Client: I have a nanobody designed against a GrpB family protein from Alkalicoccobacillus porphyridii.

The target is: MRRWSRVSEYVDKSQWPVWAEEPIIIEEPTPMWQVMGEEEKKKLFTLLGAFAVKEIEHIGSTSIPNLPAKPIIDMMAKIKDFGQLKEIIQVLEEFDWHYVPQDLDQREWRRYFVKVHNDKRVAHLHLVKEGTQRWDEHLKFRDTLRENKNVVQEYASLKKRLAIKFTDDREAYTEAKSQFIQSIIKQ

The starting design is: QVQLVESGGGLVQAGGSLRLSCAASRRLDSFNAMAWFRQAPGKEREFVAKINIASDRTTYGDSVKGRFTISRDKGKNTVYLQMDSLKPEDTAVYYCAARPWPSNSLDPSAFDYWGQGTQVTVSS

In silico complex, binder last:
């Protein structure tokens, strides 16, 4: 499956906290999301530099100007392997980044953290193993949309139409979005 | 469907020590954190100690810091509370709690699973 889906689509939702199960609220775009992504990137470089992390990117819908989205700052950082994971977890916990147990995330190519502020999820960190297609795919999608306002409008319109069409079918909604995302990545 | 079972409570003289155990029905690494709370008669449930499972980082309530130690056994689904230098004020029912997802809160409402509790009585 080649979905860009969040963790909740691959994990038993009965183990998720209440805020993880709330309806997705799409907000109008604000330039502040890109500002927040840059600030988070700088902080993460400071925290992860000791682990030879040299590439950190703001990804996902909040990294794309003028695209409606959930107000979640998605970050990804490239790492060679997960041998220092425990030390990374300890460092990140001091700055409100909390490790999601592997039994919940179930993705071998990443380790997943959520940043929680006032019991609200405000950011995600994808610690991505070097050599995976996922890194390049995320960047290609982001960079293509950043350069193409018409594609951004097409995706925004698609999300609106799909939310109406598949109001009670999150799986069909996600699958239809995945088809659009793949069409961009293959260009 | 997580079960938590406390044991090790009892009567002890002031200045003494006691070790509580909490056995979980699930592997500990499926939780973000496990914690001990206590409730004295007529009082609200009070945070005692927490261990973040993935990191082994610990947090203590001010009234027990330096006297109590939370730990876990890597080979068992068990969390412990070592209680040293016990005082009559430590008399309470002690509860084990667990949460699968991260939270910054130490409030009881931030924990999803609870044991039945074990009585600790500290005599003067």
């Amino acid at each position: 499956m080649r979905r860009w889906s969040r963790v909740s689509e691959y994990v038993d939702k009965s183990q998720w906290p209440v805020w993880a199960e709330e309806p997705i609220i799409i907000e109008e775009p604000t330039p502040m999301w890109q500002v927040m992504g840059e600030e988070e990137k700088k902080k993460l470089f400071t925290l992860l530099g000791a682990f030879a992390v040299k590439e950190i990117e703001h990804i996902g819908s909040t990294s794309i100007p003028n695209l409606p989205a959930k107000p979640i700052i998605d970050m990804m950082a490239k790492i060679k392997d997960f041998g220092q994971l425990k030390e990374i977890i300890q460092v990140l916990e001091e700055f409100d980044w909390h490790y999601v147990p592997q039994d919940l995330d179930q993705r071998e190519w990443r380790r997943y953290f959520v940043k929680v502020h006032n019991d609200k999820r405000v950011a995600h960190l994808h610690l991505v193993k070097e050599g995976t297609q996922r890194w390049d795919e995320h960047l290609k999608f982001r960079d293509t949309l950043r350069e193409n306002k018409n594609v951004v409008q097409e995706y925004a319109s698609l999300k609106k139409r799909l939310a109406i069409k598949f109001t009670d079918d999150r799986e069909a909604y996600t699958e239809a979005k995945s088809q659009f995302i793949q069409s961009i990545i293959k260009q | 469907q997580v079960q938590l079972v406390e044991s090790g409570g009892g009567l002890v003289q002031a200045g003494g020590s006691l070790r509580l155990s909490c056995a979980a029905s699930r592997r500990l690494d499926s939780f973000n954190a496990m914690a001990w709370f206590r409730q004295a008669p007529g009082k609200e449930r009070e945070f005692v100690a927490k261990i973040n499972i993935a990191s082994d980082r610990t947090t203590y309530g001010d009234s027990v810091k330096g006297r109590f130690t939370i730990s876990r056994d890597k080979g068992k689904n068990t969390v412990y509370l070592q209680m040293d230098s016990l005082k009559p004020e430590d008399t309470a029912v002690y509860y084990c709690a667990a949460r699968p997802w991260p939270s910054n809160s130490l409030d009881p409402s931030a924990f999803d699973y609870w044991g039945q509790g074990t009585q600790v009585t500290v005599s003067s």

How does it sit?

Consultant: Every structure and binding effect here is computed, with nothing measured. Numbering runs sequentially along each chain, not by an antibody scheme.

CDR2 lies against a target helix. The binder's Asn52, Ser55 and Arg57 hydrogen bond or pair with the target's Glu93, its Asp56 pairs with Lys86, and its Ala54 rests on Ile89 and Tyr99. In CDR3, Trp101 nestles among the target's Trp16, Pro17, Trp19, Val100, Leu104 and Val114, with the binder's Pro102 and Asn104 making contacts alongside. The binder's Asp29 and Lys74 sit near like charges, the target's Asp103 and Lys86 respectively.

Client: What about P102I? That CDR3 proline lies against the target's His98 and Val114.

Consultant: It is expected to hurt, and the candidate has no reliable docking. Isoleucine is also nonpolar, but proline's compact ring probably supplies both a close fit and a fixed bend in the loop.

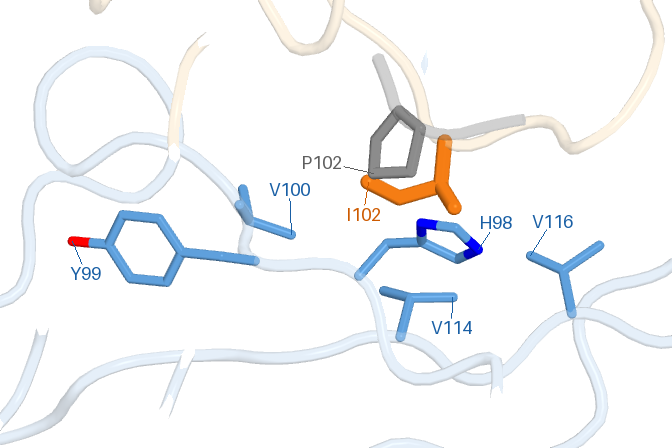
P102I near the target's His98 and Val114, with the old side chain gray, the new one orange and target residues blue. These views use one predicted model apiece and draw its polar contacts as dashes; the discussion ignores those that don't recur across predictions.

Client: And N104D? In CDR3, Asn104 hydrogen bonds to the target's His98 and the backbone of Val116.

Consultant: This is expected to help, so it becomes the working design. Asp104 rests against the target's Val116 and His117 and hydrogen bonds to the backbone of Asn118. A carboxylate accepts backbone hydrogen bonds well, which may outweigh the like charge on the target's nearby Asp119.

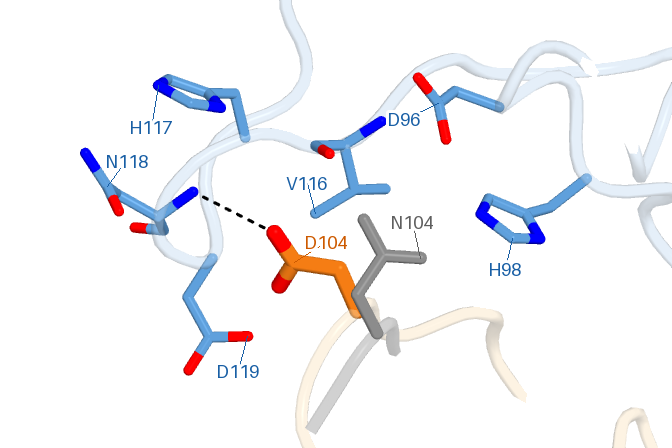
N104D beside the target's His98, Val116, His117, Asn118 and Asp119.

Client: Next is R27Y/S30M/R57K. In CDR1, Arg27 forms a salt bridge with the target's Asp103, and Ser30 touches that residue. Arg57 bridges to the target's Glu93 and Glu94 and hydrogen bonds to Gln90's backbone.

Consultant: Together they are expected to hurt badly, leaving no trustworthy placement. Tyrosine gives up a charge pair, methionine adds bulk, and lysine cannot donate as many hydrogen bonds as arginine. Any of these could be responsible.

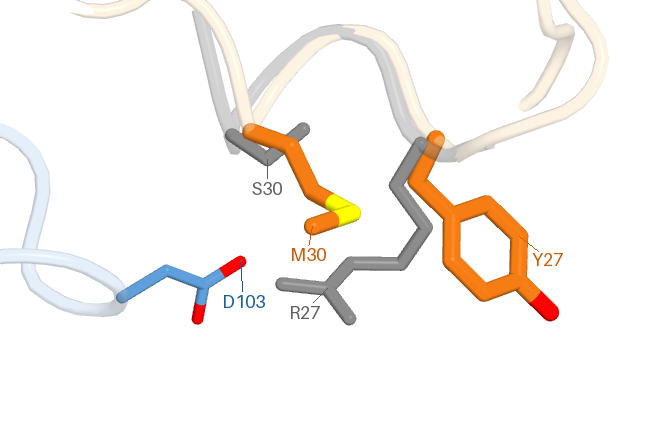
S30M and R27Y overlaid on the earlier pose, near the target's Asp103.

Client: How about D29S/D104N/S105G? Asp29 is near the target's Asp103, Asp104 contacts its Val116 to Asn118, and Ser105 in CDR3 has no lasting contact.

Consultant: That combination is expected to hurt, and its position is uncertain. Removing a repulsion at 29 sounds useful, but the candidate also undoes the favorable aspartate, and glycine may loosen the loop. Their effects can't be separated.

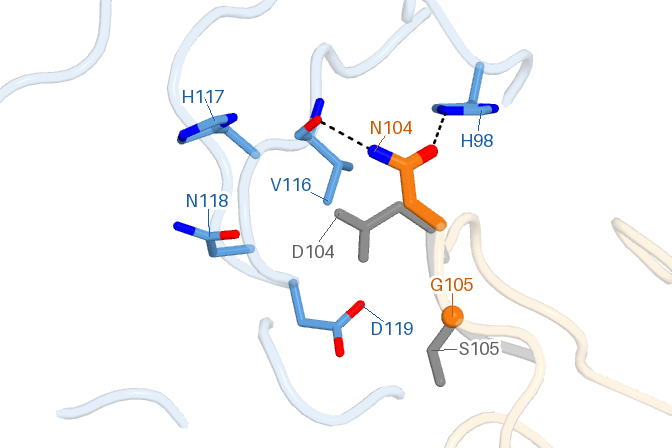
D104N and S105G near the target's Val116, His117, Asn118 and Asp119.

Client: What does S103Y do? In the working design, that CDR3 serine hydrogen bonds to the target's Asp119.

Consultant: It is expected to hurt considerably, with no settled pose. Tyrosine keeps a hydroxyl, but on a long, rigid ring that probably cannot present it to Asp119 in the same way.

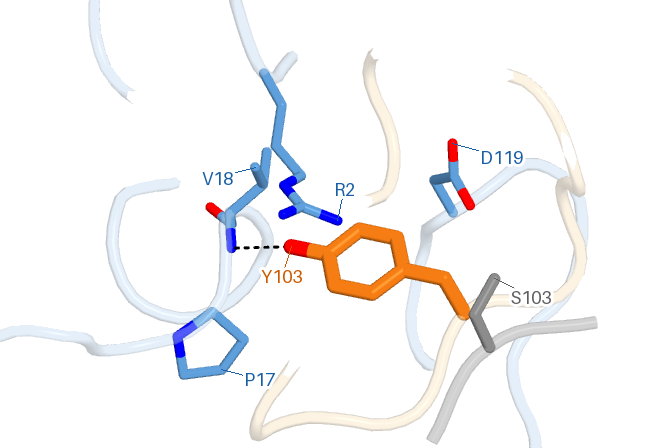
S103Y with the target's Pro17, Val18 and Asp119.

Client: And P102L? The proline currently touches the target's His98, Val100 and Val114.

Consultant: Leucine is expected to hurt severely and, like isoleucine, yields no dependable docking. The two results suggest that this site needs proline's shape or backbone restraint more than a larger greasy group.

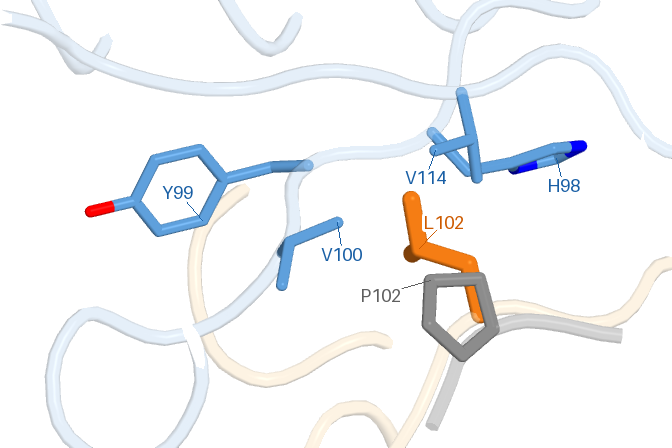
P102L laid onto the earlier pose, by the target's His98, Val100 and Val114.

Client: Take R57T, at the CDR2 arginine linking the target's Gln90, Glu93 and Glu94.

Consultant: That alone is expected to hurt greatly, and the binder's placement becomes unclear. Threonine is short and neutral, so it presumably loses both the reach and the charge that suit those glutamates.

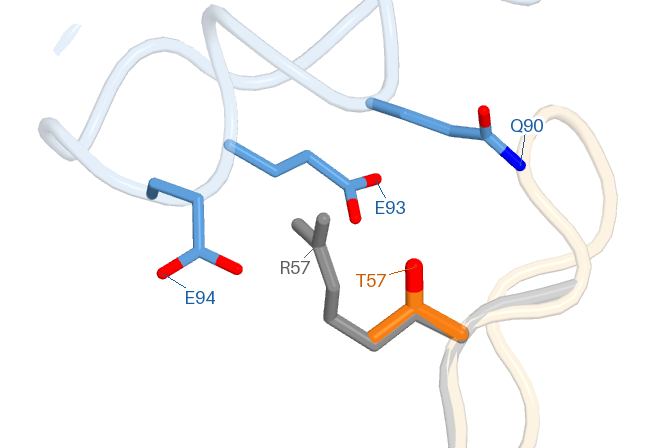
R57T superimposed on the earlier pose, with the target's Gln90, Glu93 and Glu94.

Client: What about S55D? This CDR2 serine hydrogen bonds to the target's Glu93 and, through a backbone link, to Gln90.

Consultant: It is expected to hurt a great deal, and no clear pose emerges. Aspartate would replace a small hydrogen bond donor with a negative charge right beside Glu93, a likely mismatch.

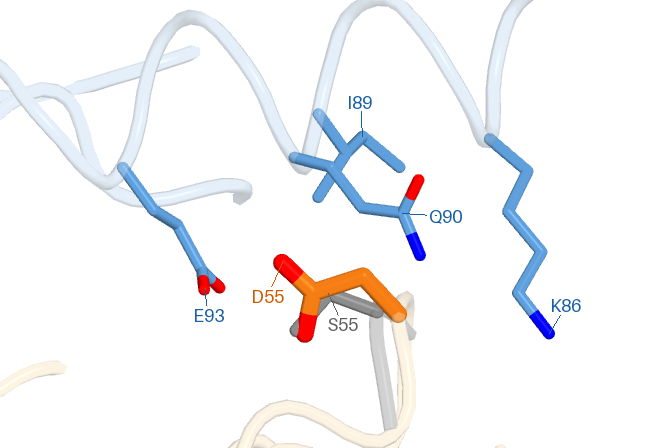
S55D on the earlier pose, near the target's Lys86, Ile89, Gln90 and Glu93.

Client: And S103D, at the serine bonded to the target's Asp119?

Consultant: Again the substitution is expected to hurt sharply, with no credible docking. It would put another carboxylate near Asp119, next to the binder's own Asp104, so repulsion is a reasonable explanation.

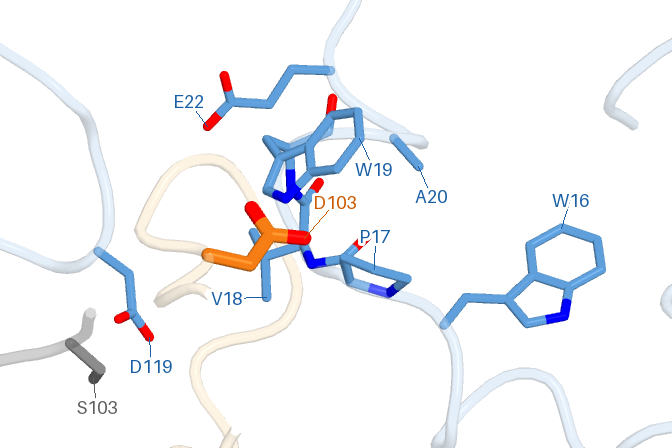
S103D overlaid on the earlier pose, with the target's Val18, Trp19, Glu22 and Asp119.

Client: Consider R27E/A54I/D104V. Arg27 pairs with the target's Asp103, Ala54 sits on its Ile89 and Tyr99, and Asp104 bonds to its Asn118 backbone.

Consultant: The set is expected to hurt heavily, and the pose is unresolved. Glutamate could turn attraction into repulsion, isoleucine may crowd alanine's site, and valine's side chain cannot hydrogen bond. No single cause can be picked out.

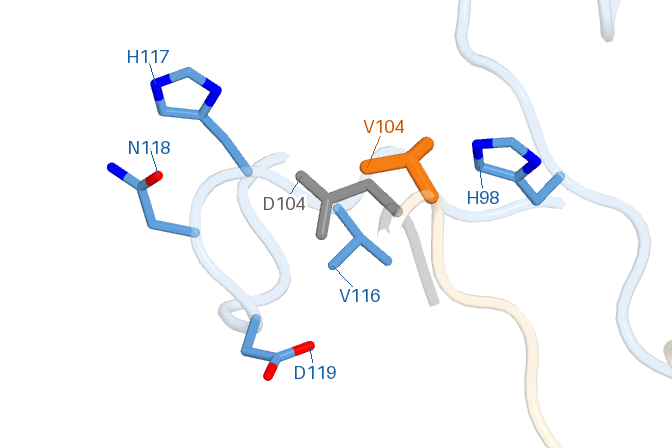
D104V placed on the earlier pose, beside the target's Val116, His117, Asn118 and Asp119.

Client: What of S55R, at the serine that bonds to the target's Gln90 and Glu93?

Consultant: It too is expected to hurt badly, leaving no reliable placement. Since both a negative and a positive replacement fare poorly, charge is unlikely to be the whole story. The position probably needs a small donor that fits close to the helix.

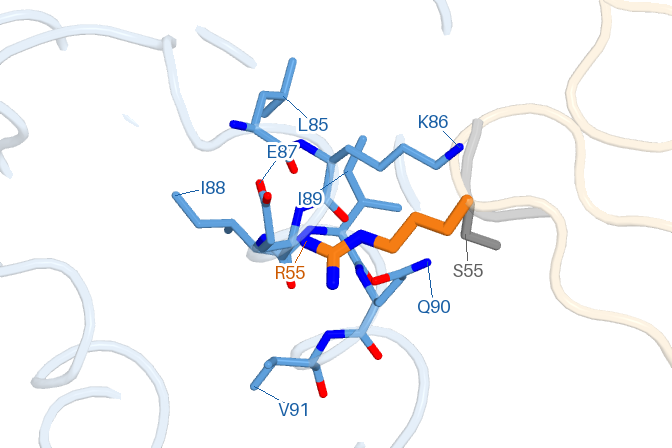
S55R laid onto the earlier pose, along the target's Leu85 to Val91.

Client: How does D56E fare? Asp56 in CDR2 has a salt bridge with the target's Lys86.

Consultant: The glutamate is expected to help, and it joins N104D in the working design. The salt bridge remains, and the binder's Asn32 gains a hydrogen bond to the backbone of the target's Tyr99. The extra methylene may preserve the charge pair while letting the binder settle better.

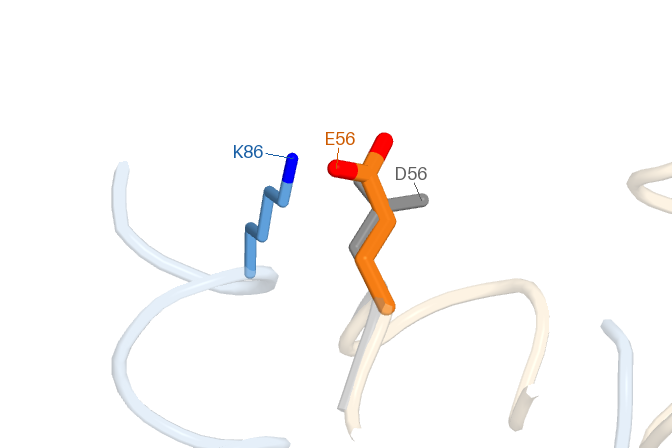
D56E with the target's Lys86.

Client: Now R57F/P100Q/P102L. Arg57 pairs with the target's Glu93 and Glu94, Pro100 in CDR3 grazes its Pro101 and Leu104, and Pro102 lies on its His98, Val100 and Val114.

Consultant: These are expected to hurt severely, with no convincing pose. P102L was already unfavorable alone, and phenylalanine cannot form salt bridges, so we learn little about position 100.

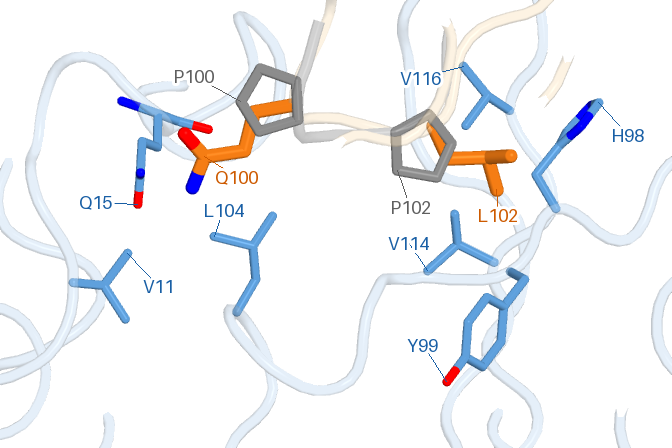
P102L and P100Q on the earlier pose, near the target's His98, Leu104 and Val114.

Client: And S30T/P100V/S103N? Ser30 touches the target's Asp103, Pro100 brushes its Pro101 and Leu104, and Ser103 bonds to its Asp119.

Consultant: Modest as they look, together they are expected to hurt greatly, and the docking is uncertain. Branched side chains might crowd the interface, or asparagine might miss serine's bond, but the contacts don't settle it.

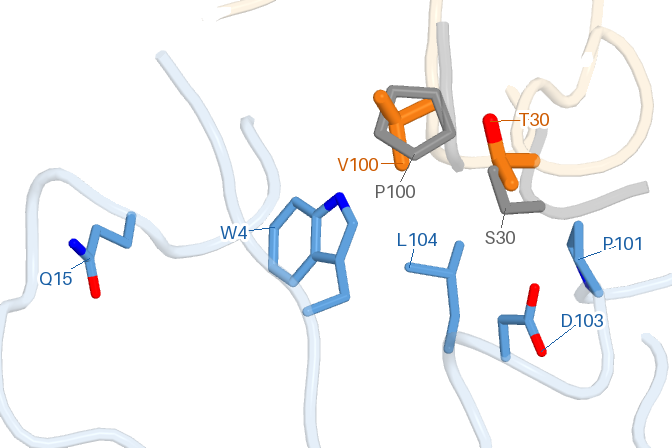
P100V and S30T near the target's Pro101, Asp103 and Leu104.

Client: What about R27S/S55R/S103N? The old residues engage, in order, the target's Asp103, its Gln90 and Glu93, and its Asp119.

Consultant: This candidate is expected to hurt considerably and has no dependable pose. S55R, already harmful alone, could be explanation enough, though losing Arg27's salt bridge may add to it.

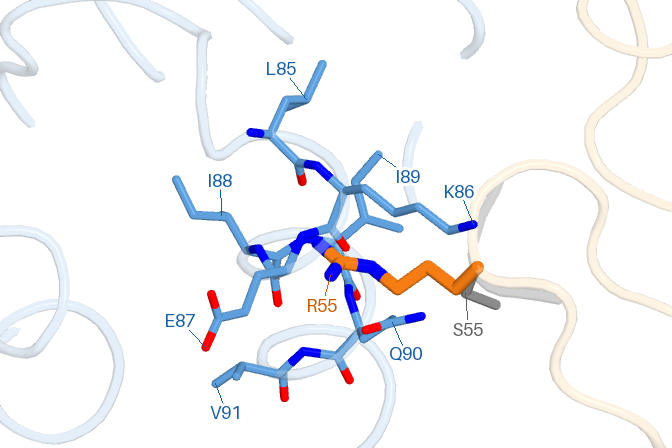
S55R superimposed on the earlier pose, by the target's Lys86, Ile89 and Gln90.

Client: Then F31L/E56D/D104N? Phe31 in CDR1 just grazes the target's Pro101, Glu56 pairs with its Lys86, and Asp104 rests on its Val116 and His117 while bonding to the backbones of Asn118 and Asp119.

Consultant: They are expected to hurt a great deal. Leu31 makes no lasting contact, and Asn104 only brushes the target's Val116 and Asp119. Asp56 keeps the salt bridge, but Asn32 loses its bond to the target's Tyr99. Undoing both earlier gains probably matters, although F31L may contribute.

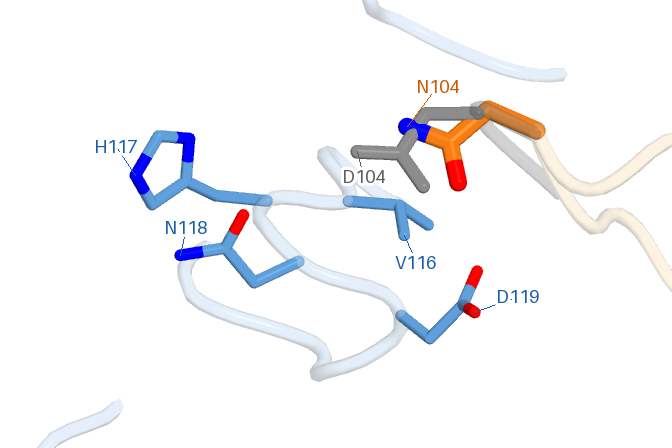
D104N beside the target's Val116, His117, Asn118 and Asp119.

Client: How about A54Q/W101V/D104Y? Ala54 sits on the target's Ile89 and Tyr99, Trp101 among its Pro17, Trp19, Val100 and Leu104, and Asp104 along its Val116 to Asp119.

Consultant: The trio is expected to hurt sharply, with no trustworthy docking. Valine would leave much of tryptophan's nonpolar site empty, while the other two add bulk at close contacts. The blame can't be apportioned.

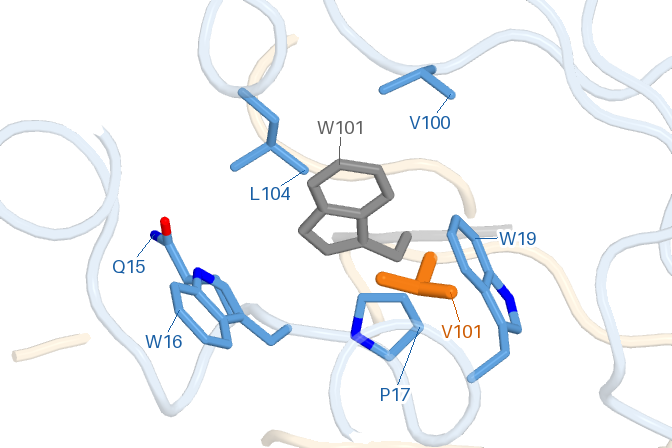
W101V overlaid on the earlier pose, among the target's Trp16, Pro17, Trp19, Val100 and Leu104.

Client: And P100G/S103R/L106V, all in CDR3? Pro100 lightly touches the target's Pro101 and Leu104, Ser103 bonds to its Asp119, and Leu106 has no lasting contact.

Consultant: This combination is expected to help and becomes the working design. Arg103 forms a salt bridge with the target's Asp119 and lies against Val18. Gly100 keeps the light contacts, Val106 stays clear of the target, and the binder's Asn32 now rests on the target's Pro101. A flexible, positive side chain plausibly suits this site better than tyrosine or aspartate, but no candidate isolates arginine's share.

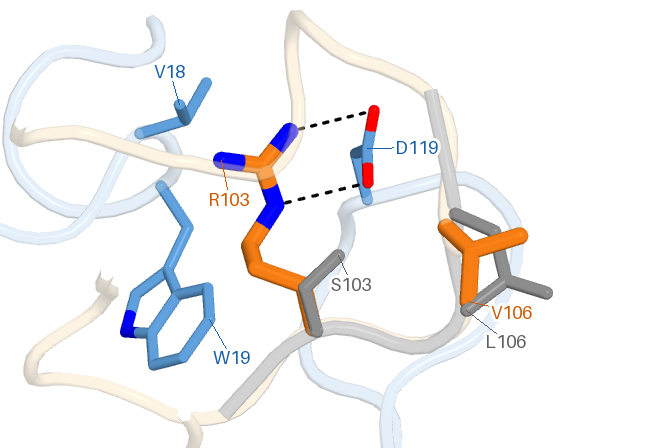
S103R and L106V with the target's Val18, Trp19 and Asp119.

Client: Which design is best overall?

Consultant: That one, carrying D56E/P100G/S103R/N104D/L106V. It is predicted to bind far better than the start, with a confidently modelled interface.

Its sequence is: QVQLVESGGGLVQAGGSLRLSCAASRRLDSFNAMAWFRQAPGKEREFVAKINIASERTTYGDSVKGRFTISRDKGKNTVYLQMDSLKPEDTAVYYCAARGWPRDSVDPSAFDYWGQGTQVTVSS

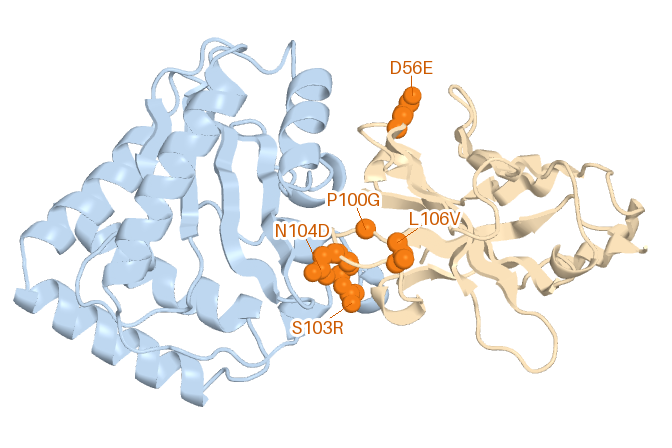
The final complex, with the target pale blue, the binder pale orange and side chains that differ from the start as orange spheres.

Client: So what does this target want from a binder?

Consultant: Along the target's helix, the predictions favor a small hydrogen bond donor at binder position 55 and arginine at 57 for the acidic Glu93 and Glu94, with glutamate at 56 reaching Lys86. In CDR3 they favor proline at 102 against the target's His98, Val100 and Val114, and aspartate at 104 to meet the Asn118 backbone. Arginine at 103, facing Asp119, is favored in company with Gly100 and Val106.

The best design also keeps Trp101 in the nonpolar patch around the target's Trp19, Ala54 against Ile89 and Tyr99, and Arg27 paired with Asp103, though these were changed only in combinations. Asn32 and Asn52 add hydrogen bonds but were never varied.

The predictions argue against larger aliphatic residues at 102, either charge at 55, a short neutral residue at 57, and aspartate or tyrosine at 103.